# Fitting a nanobody to a Fusobacterium GNAT acetyltransferase

The site on this Fusobacterium GNAT family N-acetyltransferase posed a problem of mixed chemistry. Its helices, strands and loops set isoleucines, leucines and aromatic rings among lysines and carboxylates, so a binder had to cover greasy surface without stranding the polar groups beside it.

Target sequence: MIRFENILKSTLKEQKEIREWRNDPKVRKFMYNSEIINEEQHLKWIDSLKKSENIDVFFIIYAEQKIGIVSVKKISTKIYNWGIYLNNSLEKGKGIGREIGEKFLKFLFTNYEELEIIEYDVISENLISLNLALGLGMKKYKEEKNLTINNKKMNVTYLKITKQDWRKYEKNKNNS

Starting nanobody: EVQLVESGGGLVQAGGSLRLSCVASGITFGFGFKAWYRQPPGNERDWVATIFGGGTYYADSVKGRFTVSRDNAKNTLYLQMNSLEPEDTATYYCWDDFYPIWGQGTLVTVSS

Predicted starting complex, target first:
Amino acid sequence: MIRFENILKSTLKEQKEIREWRNDPKVRKFMYNSEIINEEQHLKWIDSLKKSENIDVFFIIYAEQKIGIVSVKKISTKIYNWGIYLNNSLEKGKGIGREIGEKFLKFLFTNYEELEIIEYDVISENLISLNLALGLGMKKYKEEKNLTINNKKMNVTYLKITKQDWRKYEKNKNNS
Amino acid sequence: EVQLVESGGGLVQAGGSLRLSCVASGITFGFGFKAWYRQPPGNERDWVATIFGGGTYYADSVKGRFTVSRDNAKNTLYLQMNSLEPEDTATYYCWDDFYPIWGQGTLVTVSS
């Protein structure tokens, strides 16, 4: 019972709640911009999404509650990058992150006919997020070391999954 | 104030070359997606090229003719456009995923 709703179709109150989720220390510390997002910056972000042709951001809805954010960026016609974070409304450890990721990758491959590859990038020390991607069948293909992000030296791991690999993943999951 | 400012547009003959620049101010170009888009007169804005994670990606219509690059020391994104055709006539926009944010645009006119 997981569905995705574009945040631009929701109320302003609901859009403003995203800032609280984004500023949670557990979420913020692994973002490429780890600073507190103030209300003015957040509203500018929402307005910028209205003008964006290559970024979509969705609420994750579980049991009629908004529990987090998934996003997609079009790198090219055939390659998209996705991201995910959850708010604190659900208890961790129930496998919800993997179920969300599975449904979102399926949503992307189903709704974008030319899409061939989904990519994911993560700060390498974010083991929860890295393990989520690996559990979805995504394969590490690169790590960049000593990147300057927010005036800090950080490592970033890059993963991808092809449409063919995704079909194999779904087939194996359905047979187990 | 965060801004992206494009430059280097102008009038060029078919077969010619131009290099566009996009300078960021108010931010340092960081990790993330940076892209070029273009809007032909009277048409929708089209994706041209992306640079991300050390990789570069191109629309089929420009592949082999255009090259996207960045110079971190100069806080600048570039688009080298070679073998220009009249169909490349458009306003070219720089884009960064920080907010995200669009530049103001620079006009390229390719005459036959």
């Amino acid at each position: 019972m997981i569905r995705f709703e574009n945040i631009l179709k929701s109320t302003l109150k609901e859009q403003k709640e995203i800032r609280e989720w984004r500023n949670d220390p557990k979420v913020r510390k692994f973002m490429y911009n780890s600073e507190i997002i103030n209300e003015e910056q957040h509203l500018k972000w929402i307005d910028s999404l209205k003008k964006s042709e290559n970024i979509d951001v969705f609420f994750i809805i579980y049991a009629e509650q908004k529990i987090g954010i998934v996003s997609v960026k079009k790198i090219s016609t055939k390659i998209y990058n996705w991201g995910i974070y959850l708010n604190n409304s659900l208890e961790k450890g129930k496998g919800i992150g993997r179920e969300i990721g599975e449904k979102f990758l399926k949503f992307l491959f189903t709704n974008y006919e030319e899409l061939e590859i989904i990519e994911y990038d993560v700060i390498s020390e974010n083991l929860i997020s890295l393990n989520l991607a690996l559990g979805l069948g995504m394969k590490k293909y690169k790590e960049e070391k000593n990147l300057t992000i927010n005036n800090k030296k950080m490592n970033v791991t890059y993963l991808k999954i092809t449409k063919q690999d995704w079909r194999k993943y779904e087939k194996n999951k359905n047979n187990s | 104030e965060v801004q992206l400012v494009e430059s280097g547009g102008g009038l060029v003959q078919a077969g010619g070359s131009l290099r566009l620049s996009c300078v960021a101010s108010g931010i340092t170009f960081g990790f993330g997606f940076k892209a070029w888009y273009r809007q032909p007169p009277g048409n929708e804005r089209d994706w041209v090229a992306t640079i991300f994670g050390g990789g570069t990606y191109y629309a089929d219509s420009v592949k082999g003719r255009f090259t996207v690059s960045r110079d971190n020391a100069k806080n600048t994104l570039y688009l080298q456009m070679n073998s220009l055709e009249p169909e490349d006539t458009a306003t070219y926009y720089c884009w960064d995923d920080f907010y995200p944010i669009w530049g103001q645009g620079t006009l390229v006119t390719v005459s036959s």

Residues are numbered sequentially along each chain, not by an antibody scheme. All structures and outcomes here are model predictions, and none was tested experimentally. Each candidate carried one swap and was compared with its parent, the best design up to that point.

## T50F

For binding to the target, T50F was predicted to be highly detrimental. The binder's Thr50, in CDR2, had packed against the target's Ile75 and hydrogen-bonded to its backbone. Phenylalanine offered bulk without a hydroxyl, and the candidate had no reliable bound pose.

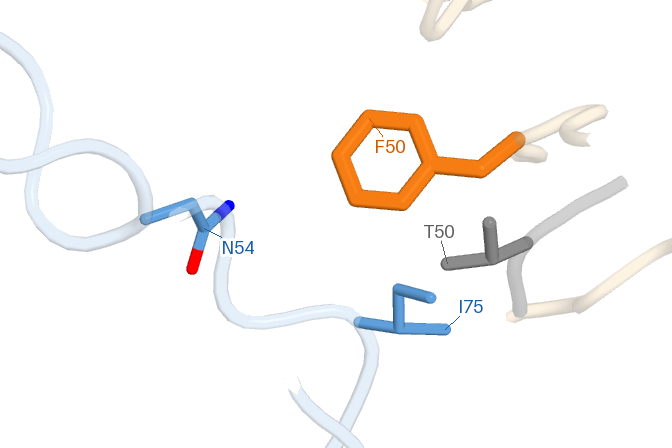
T50F near the target's Asn54 and Ile75, with the old side chain gray, the new one orange and target residues blue. The close-ups each come from a single predicted structure, whose polar contacts are dashed; the text follows the consensus of the predictions, so the two can differ.

## F31S

In terms of predicted binding, F31S was a step backward from the parent. Phe31, in CDR1, had rested against the target's Tyr32, Leu147, Val156 and Tyr158. Serine only grazed them, probably leaving this hydrophobic patch poorly covered.

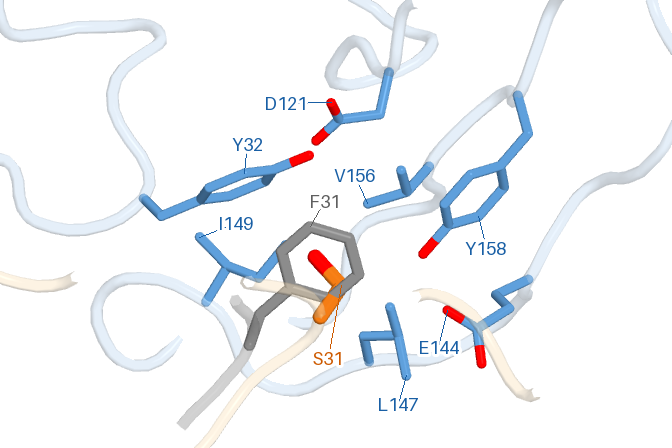
F31S beside the target's Tyr32, Leu147, Val156 and Tyr158.

## P100Y

Modelled binding by the P100Y variant trailed that of the parent. Pro100, in CDR3, had nestled against the target's Ser48, Leu49 and Ile55, with a backbone hydrogen bond to Ser48. Tyrosine kept Ile55 and reached Trp45 but gave up the rest. The binder's Phe33 and Thr50 also lost their packing against the target's Ile75, suggesting that the disturbance spread.

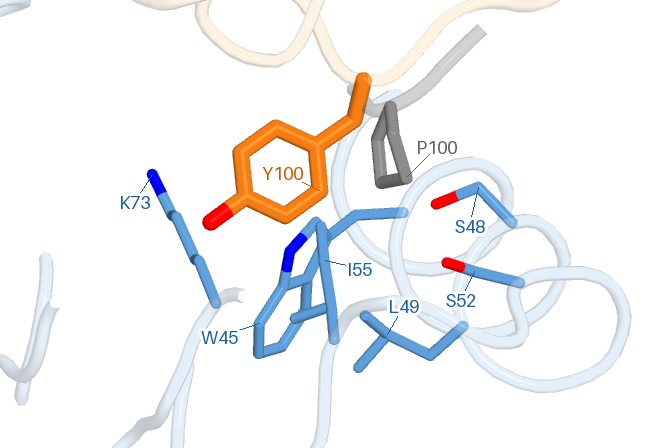
P100Y among the target's Trp45, Ser48, Leu49 and Ile55.

## F98A

Carrying F98A, the binder was expected to bind much like the parent. Phe98, in CDR3, had only brushed the target's Asn33, and alanine made no lasting contact. The ring apparently contributed little in this setting, and the swap was not kept.

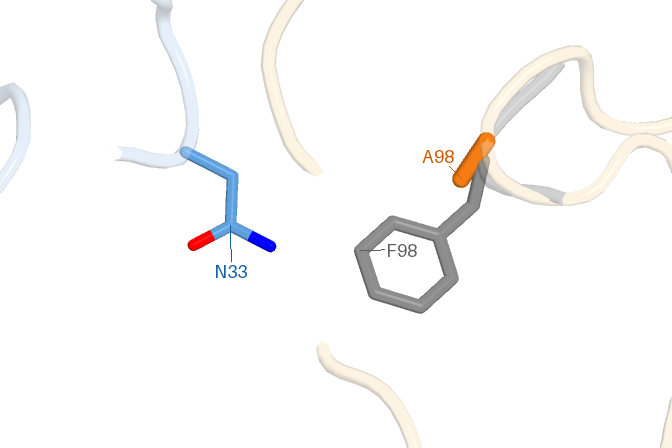
F98A near the target's Asn33.

## F33Y

Following F33Y, the complex was predicted to be far less stable. Phe33, in CDR1, had lain against the target's Lys73, Ile75 and Asn81. Tyrosine added a hydrogen bond to Asn81 but lost Lys73, while the binder's Pro100 traded the target's Ser48 for Trp45. Accommodating the hydroxyl may have strained the fit, though these small changes hardly explained so large a penalty.

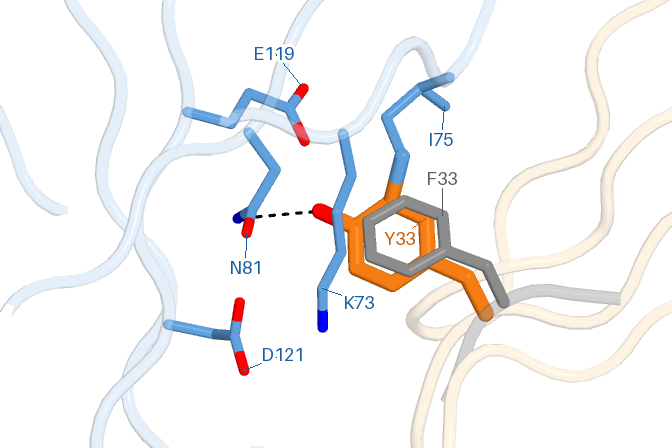
F33Y beside the target's Lys73, Ile75 and Asn81.

## F52M

The model suggested that F52M left affinity lower than before. Phe52, in CDR2, had packed against the target's Asp121 and Tyr158. Methionine kept Tyr158 and exchanged Asp121 for Ile75. Two new polar links elsewhere, from the binder's Tyr57 and Arg70 to the target's Glu119 and Glu144 respectively, did not compensate. A flat ring probably suited this strand surface better than a flexible chain.

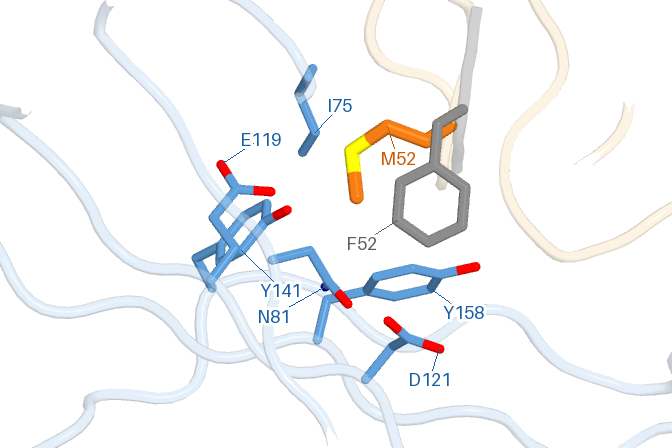
F52M near the target's Ile75, Asp121 and Tyr158.

## Y99H

For binding, Y99H was predicted to be detrimental. Tyr99, in CDR3, had leaned on the target's Gln41 and made a backbone hydrogen bond with Trp45. Histidine lost both and merely skimmed Asn33. Because a backbone bond went too, the smaller, more polar ring may have let the loop settle differently.

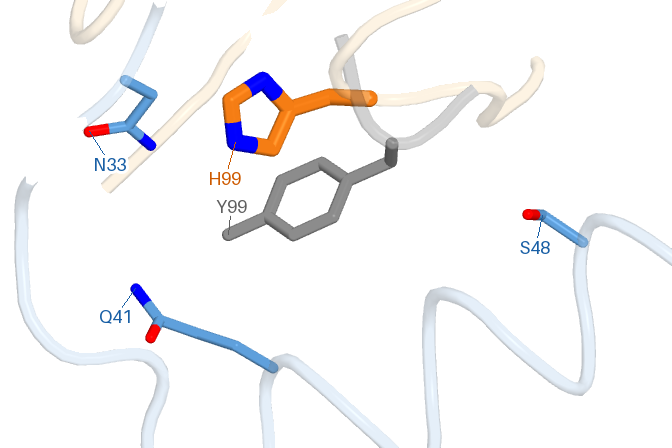
Y99H with the target's Asn33, Gln41 and Ser48.

## G54F

In modelled binding, G54F was a long step backward. Gly54, in CDR2, had scarcely reached the target's Lys142 and Glu144, and phenylalanine packed against both. However, the binder lost the hydrogen bonds from Thr50 to the target's Ile75 backbone and from its own Gly53 backbone to the target's Lys142. The loop may have needed glycine's small size or conformational freedom to make them.

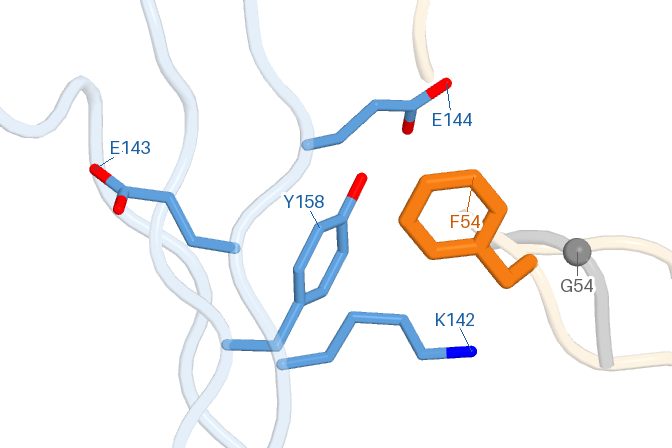
G54F beside the target's Lys142 and Glu144.

## T50L

Predicted binding by the T50L variant fell far behind that of the parent. Leucine could in principle pack against the target's Ile75, but its side chain could not replace threonine's hydrogen bond. No dependable pose emerged.

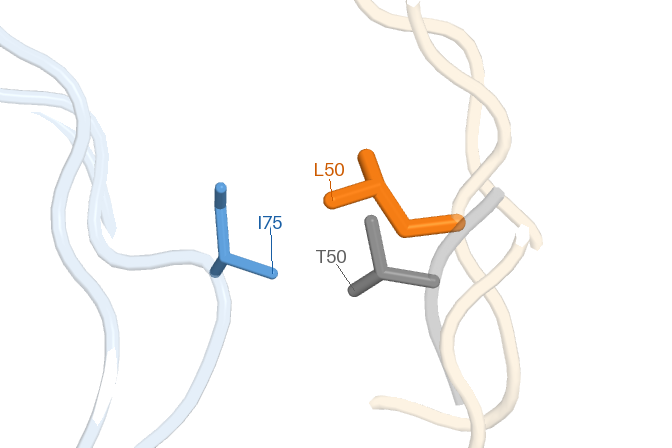
T50L next to the target's Ile75.

## T50V

Carrying T50V, the binder was expected to bind far worse than the parent, and its placement was again uncertain. Valine has nearly threonine's shape, with a methyl in place of the hydroxyl. Excess bulk was therefore an unlikely explanation, which pointed to the lost hydrogen bond with the target's Ile75 backbone.

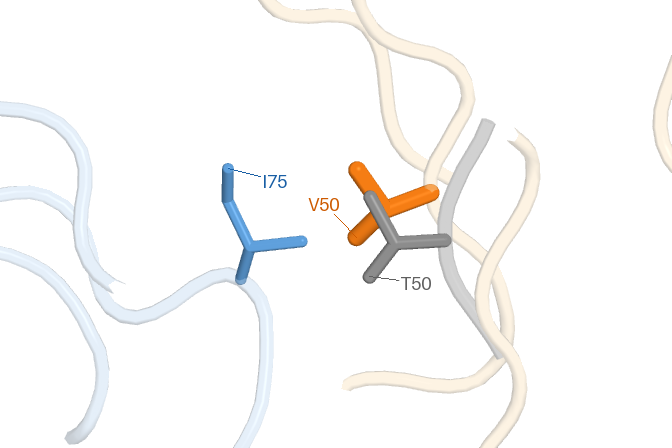
T50V next to the target's Ile75.

## P100L

Following P100L, the modelled complex was much less stable. Leucine preserved the backbone bond to the target's Ser48, but packed against Trp45 instead of Ser48, Leu49 and Ile55. As with tyrosine, the binder's Glu44 ended up near the target's like-charged Glu53. Proline's compact, rigid ring probably held CDR3 in a way that neither replacement could.

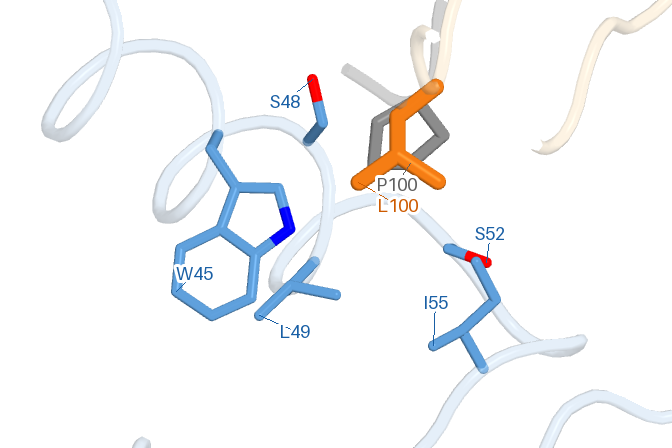
P100L among the target's Trp45, Ser48, Leu49 and Ile55.

## F31D

The model suggested that F31D left affinity far lower, and it gave no trustworthy pose. Aspartate removed the ring that had covered the target's Tyr32, Leu147, Val156 and Tyr158. The cost of placing a charge against that patch may explain why it fared worse than serine.

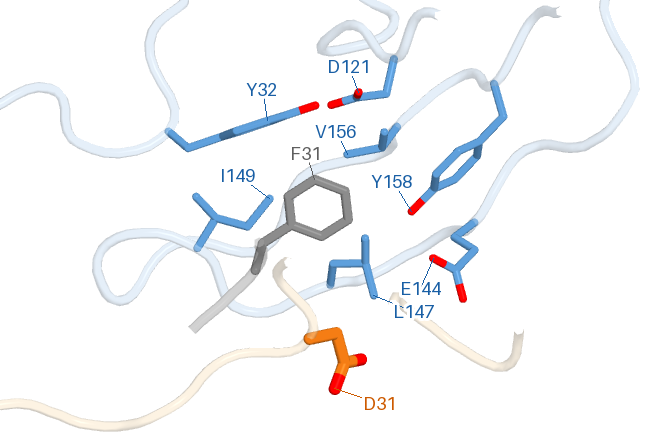
F31D laid onto the parent's pose, near the target's Tyr32, Leu147, Val156 and Tyr158.

## T50K

For binding, T50K was predicted to be severely detrimental. Lysine hydrogen-bonded to the target's Asn54 instead of Ile75, and the pose shifted. The binder's Phe52 moved onto the target's Lys73, Ile75 and Asn81, while Phe33 lost the latter two. Polarity alone was apparently insufficient without threonine's short reach.

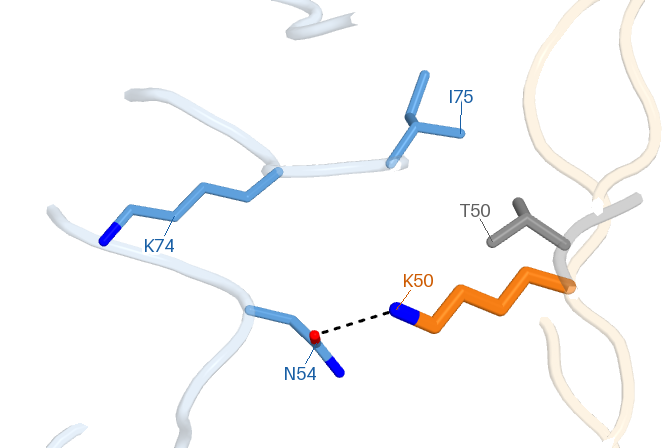
T50K with the target's Asn54, Lys74 and Ile75.

## F52W

In terms of predicted binding, F52W was an improvement over the parent. Tryptophan kept phenylalanine's contacts with the target's Asp121 and Tyr158 and added Ile75. Methionine had reached Ile75 only while losing Asp121, so the benefit plausibly came from a ring broad enough to span all three. This candidate became the parent.

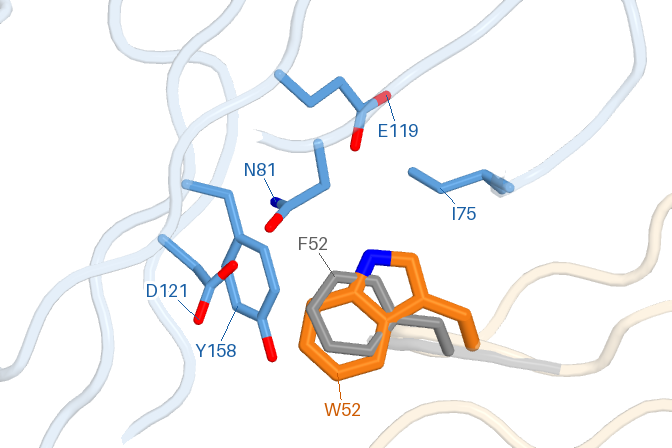
F52W against the target's Ile75, Asp121 and Tyr158.

## Y99H with Trp52 in place

Modelled binding by this Y99H variant trailed the new parent badly. Histidine again lost tyrosine's contacts with the target's Gln41 and Trp45, and found no steady partner. The binder's Phe33 and Thr50 also stopped packing against the target's Ile75, so the damage seemed to extend beyond CDR3.

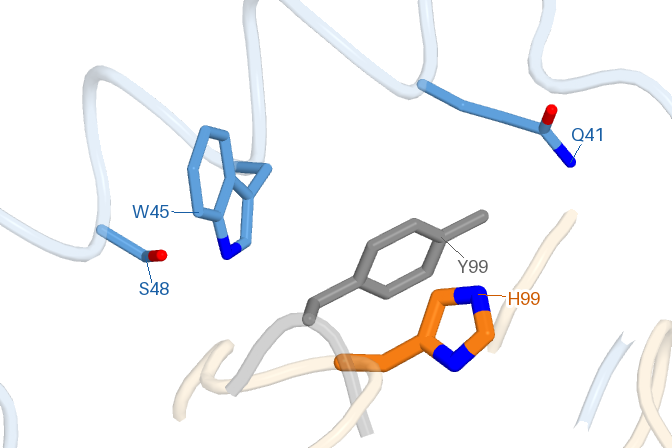
Y99H near the target's Gln41, Trp45 and Ser48.

## F31T

Carrying F31T, the binder was expected to bind worse than the parent. Phe31 had by then been covering the target's Tyr32, Leu147, Ile149 and Val156, and threonine retained only Tyr32. Like serine, it was probably too small and polar for the patch.

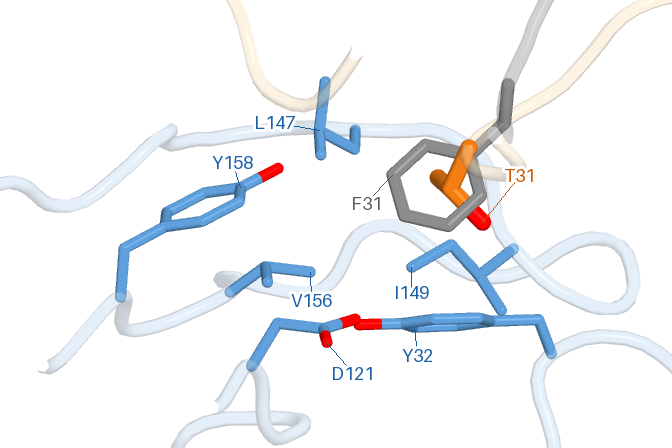
F31T beside the target's Tyr32, Leu147, Ile149 and Val156.

## D97S

Following D97S, the complex was predicted to be more stable. Asp97, in CDR3, had packed against the target's Lys73 and formed a salt bridge with it, whereas Ser97 made a backbone hydrogen bond to that residue. The binder's Arg45 gained a salt bridge with the target's Glu53, and its Phe33 and Phe98 picked up the target's Lys74 and Tyr32 respectively, although Phe31 and Phe33 shed some other packing.

A salt bridge does not always repay the cost of stripping water from a carboxylate, and the smaller, neutral residue may also have let the interface resettle. The swap was carried forward alongside Trp52.

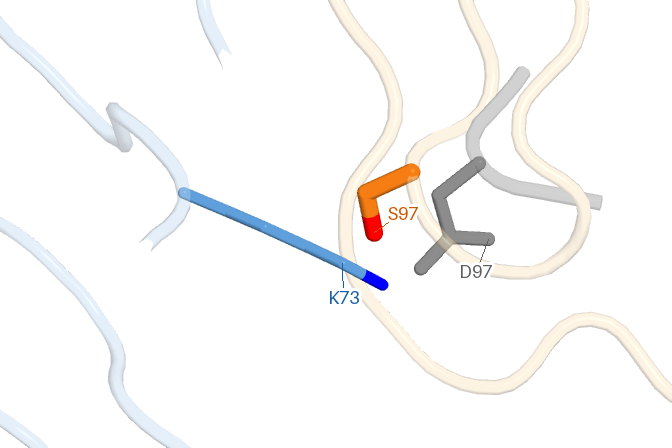
D97S next to the target's Lys73.

## W52Y

The model suggested that W52Y left affinity higher than before. Tyrosine kept tryptophan's packing against the target's Ile75, Asp121 and Tyr158, added Glu119, and hydrogen-bonded to Asn81 and Asp121. The binder's Phe33 also regained the target's Asn81. A ring tipped with a hydroxyl seemed to match both the greasy and polar parts of this surface, and the swap was kept.

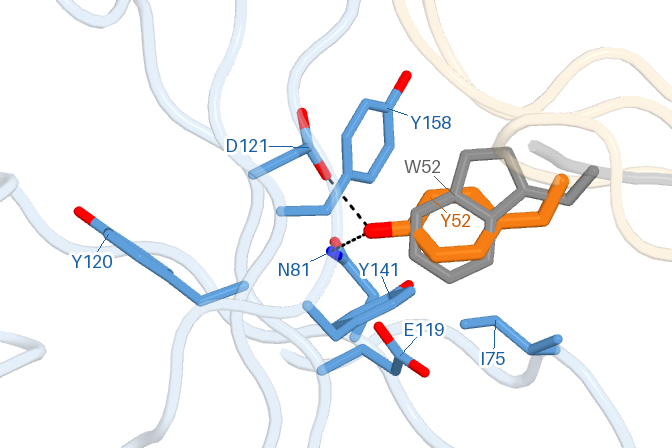
W52Y among the target's Ile75, Asn81, Glu119, Asp121 and Tyr158.

## The resulting design

The best design overall differed from the start by F52Y, reached through tryptophan, and D97S. It was predicted to bind far better than the starting nanobody, with a confidently modelled interface.

Final nanobody: EVQLVESGGGLVQAGGSLRLSCVASGITFGFGFKAWYRQPPGNERDWVATIYGGGTYYADSVKGRFTVSRDNAKNTLYLQMNSLEPEDTATYYCWDSFYPIWGQGTLVTVSS

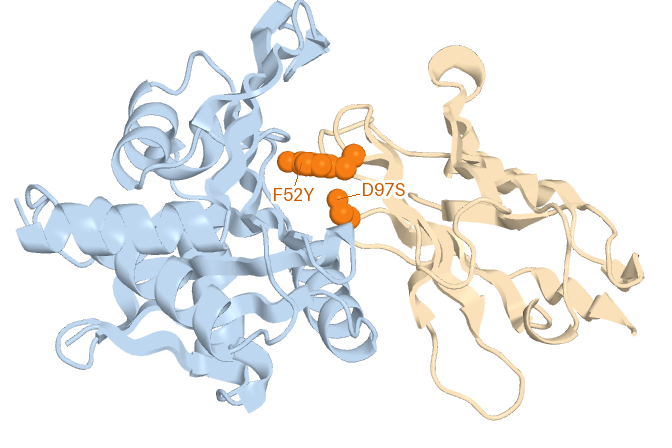
The whole final complex, with the target pale blue, the binder pale orange and the side chains changed by F52Y and D97S as orange spheres.

## What this target wants from a binder

The predictions favored an interface centered on the target's Ile75, surrounded by the binder's Phe33, Trp47, Thr50, Tyr52 and Tyr57. Position 50 called for threonine, probably for its short, well-placed hydroxyl. Position 52 preferred an aromatic ring, best of all tyrosine with its bonds to the target's Asn81 and Asp121, whereas position 33 did better without that hydroxyl.

Around this core, the models favored a large hydrophobe at binder position 31, glycine at 54, proline at 100, and neutral serine over aspartate at 97. Tyrosine beat histidine at 99, although it was not among the final design's main contacts. Position 98 tolerated alanine in the starting design, but its ring later packed against the target's Tyr32 and Asn33, so that freedom may not have lasted.

The swaps to avoid, on these predictions, were those that replaced Thr50, put small polar or charged side chains at 31, or added bulk at 54 or 100. A new contact was worth little when it displaced the packing and backbone hydrogen bonds already in place.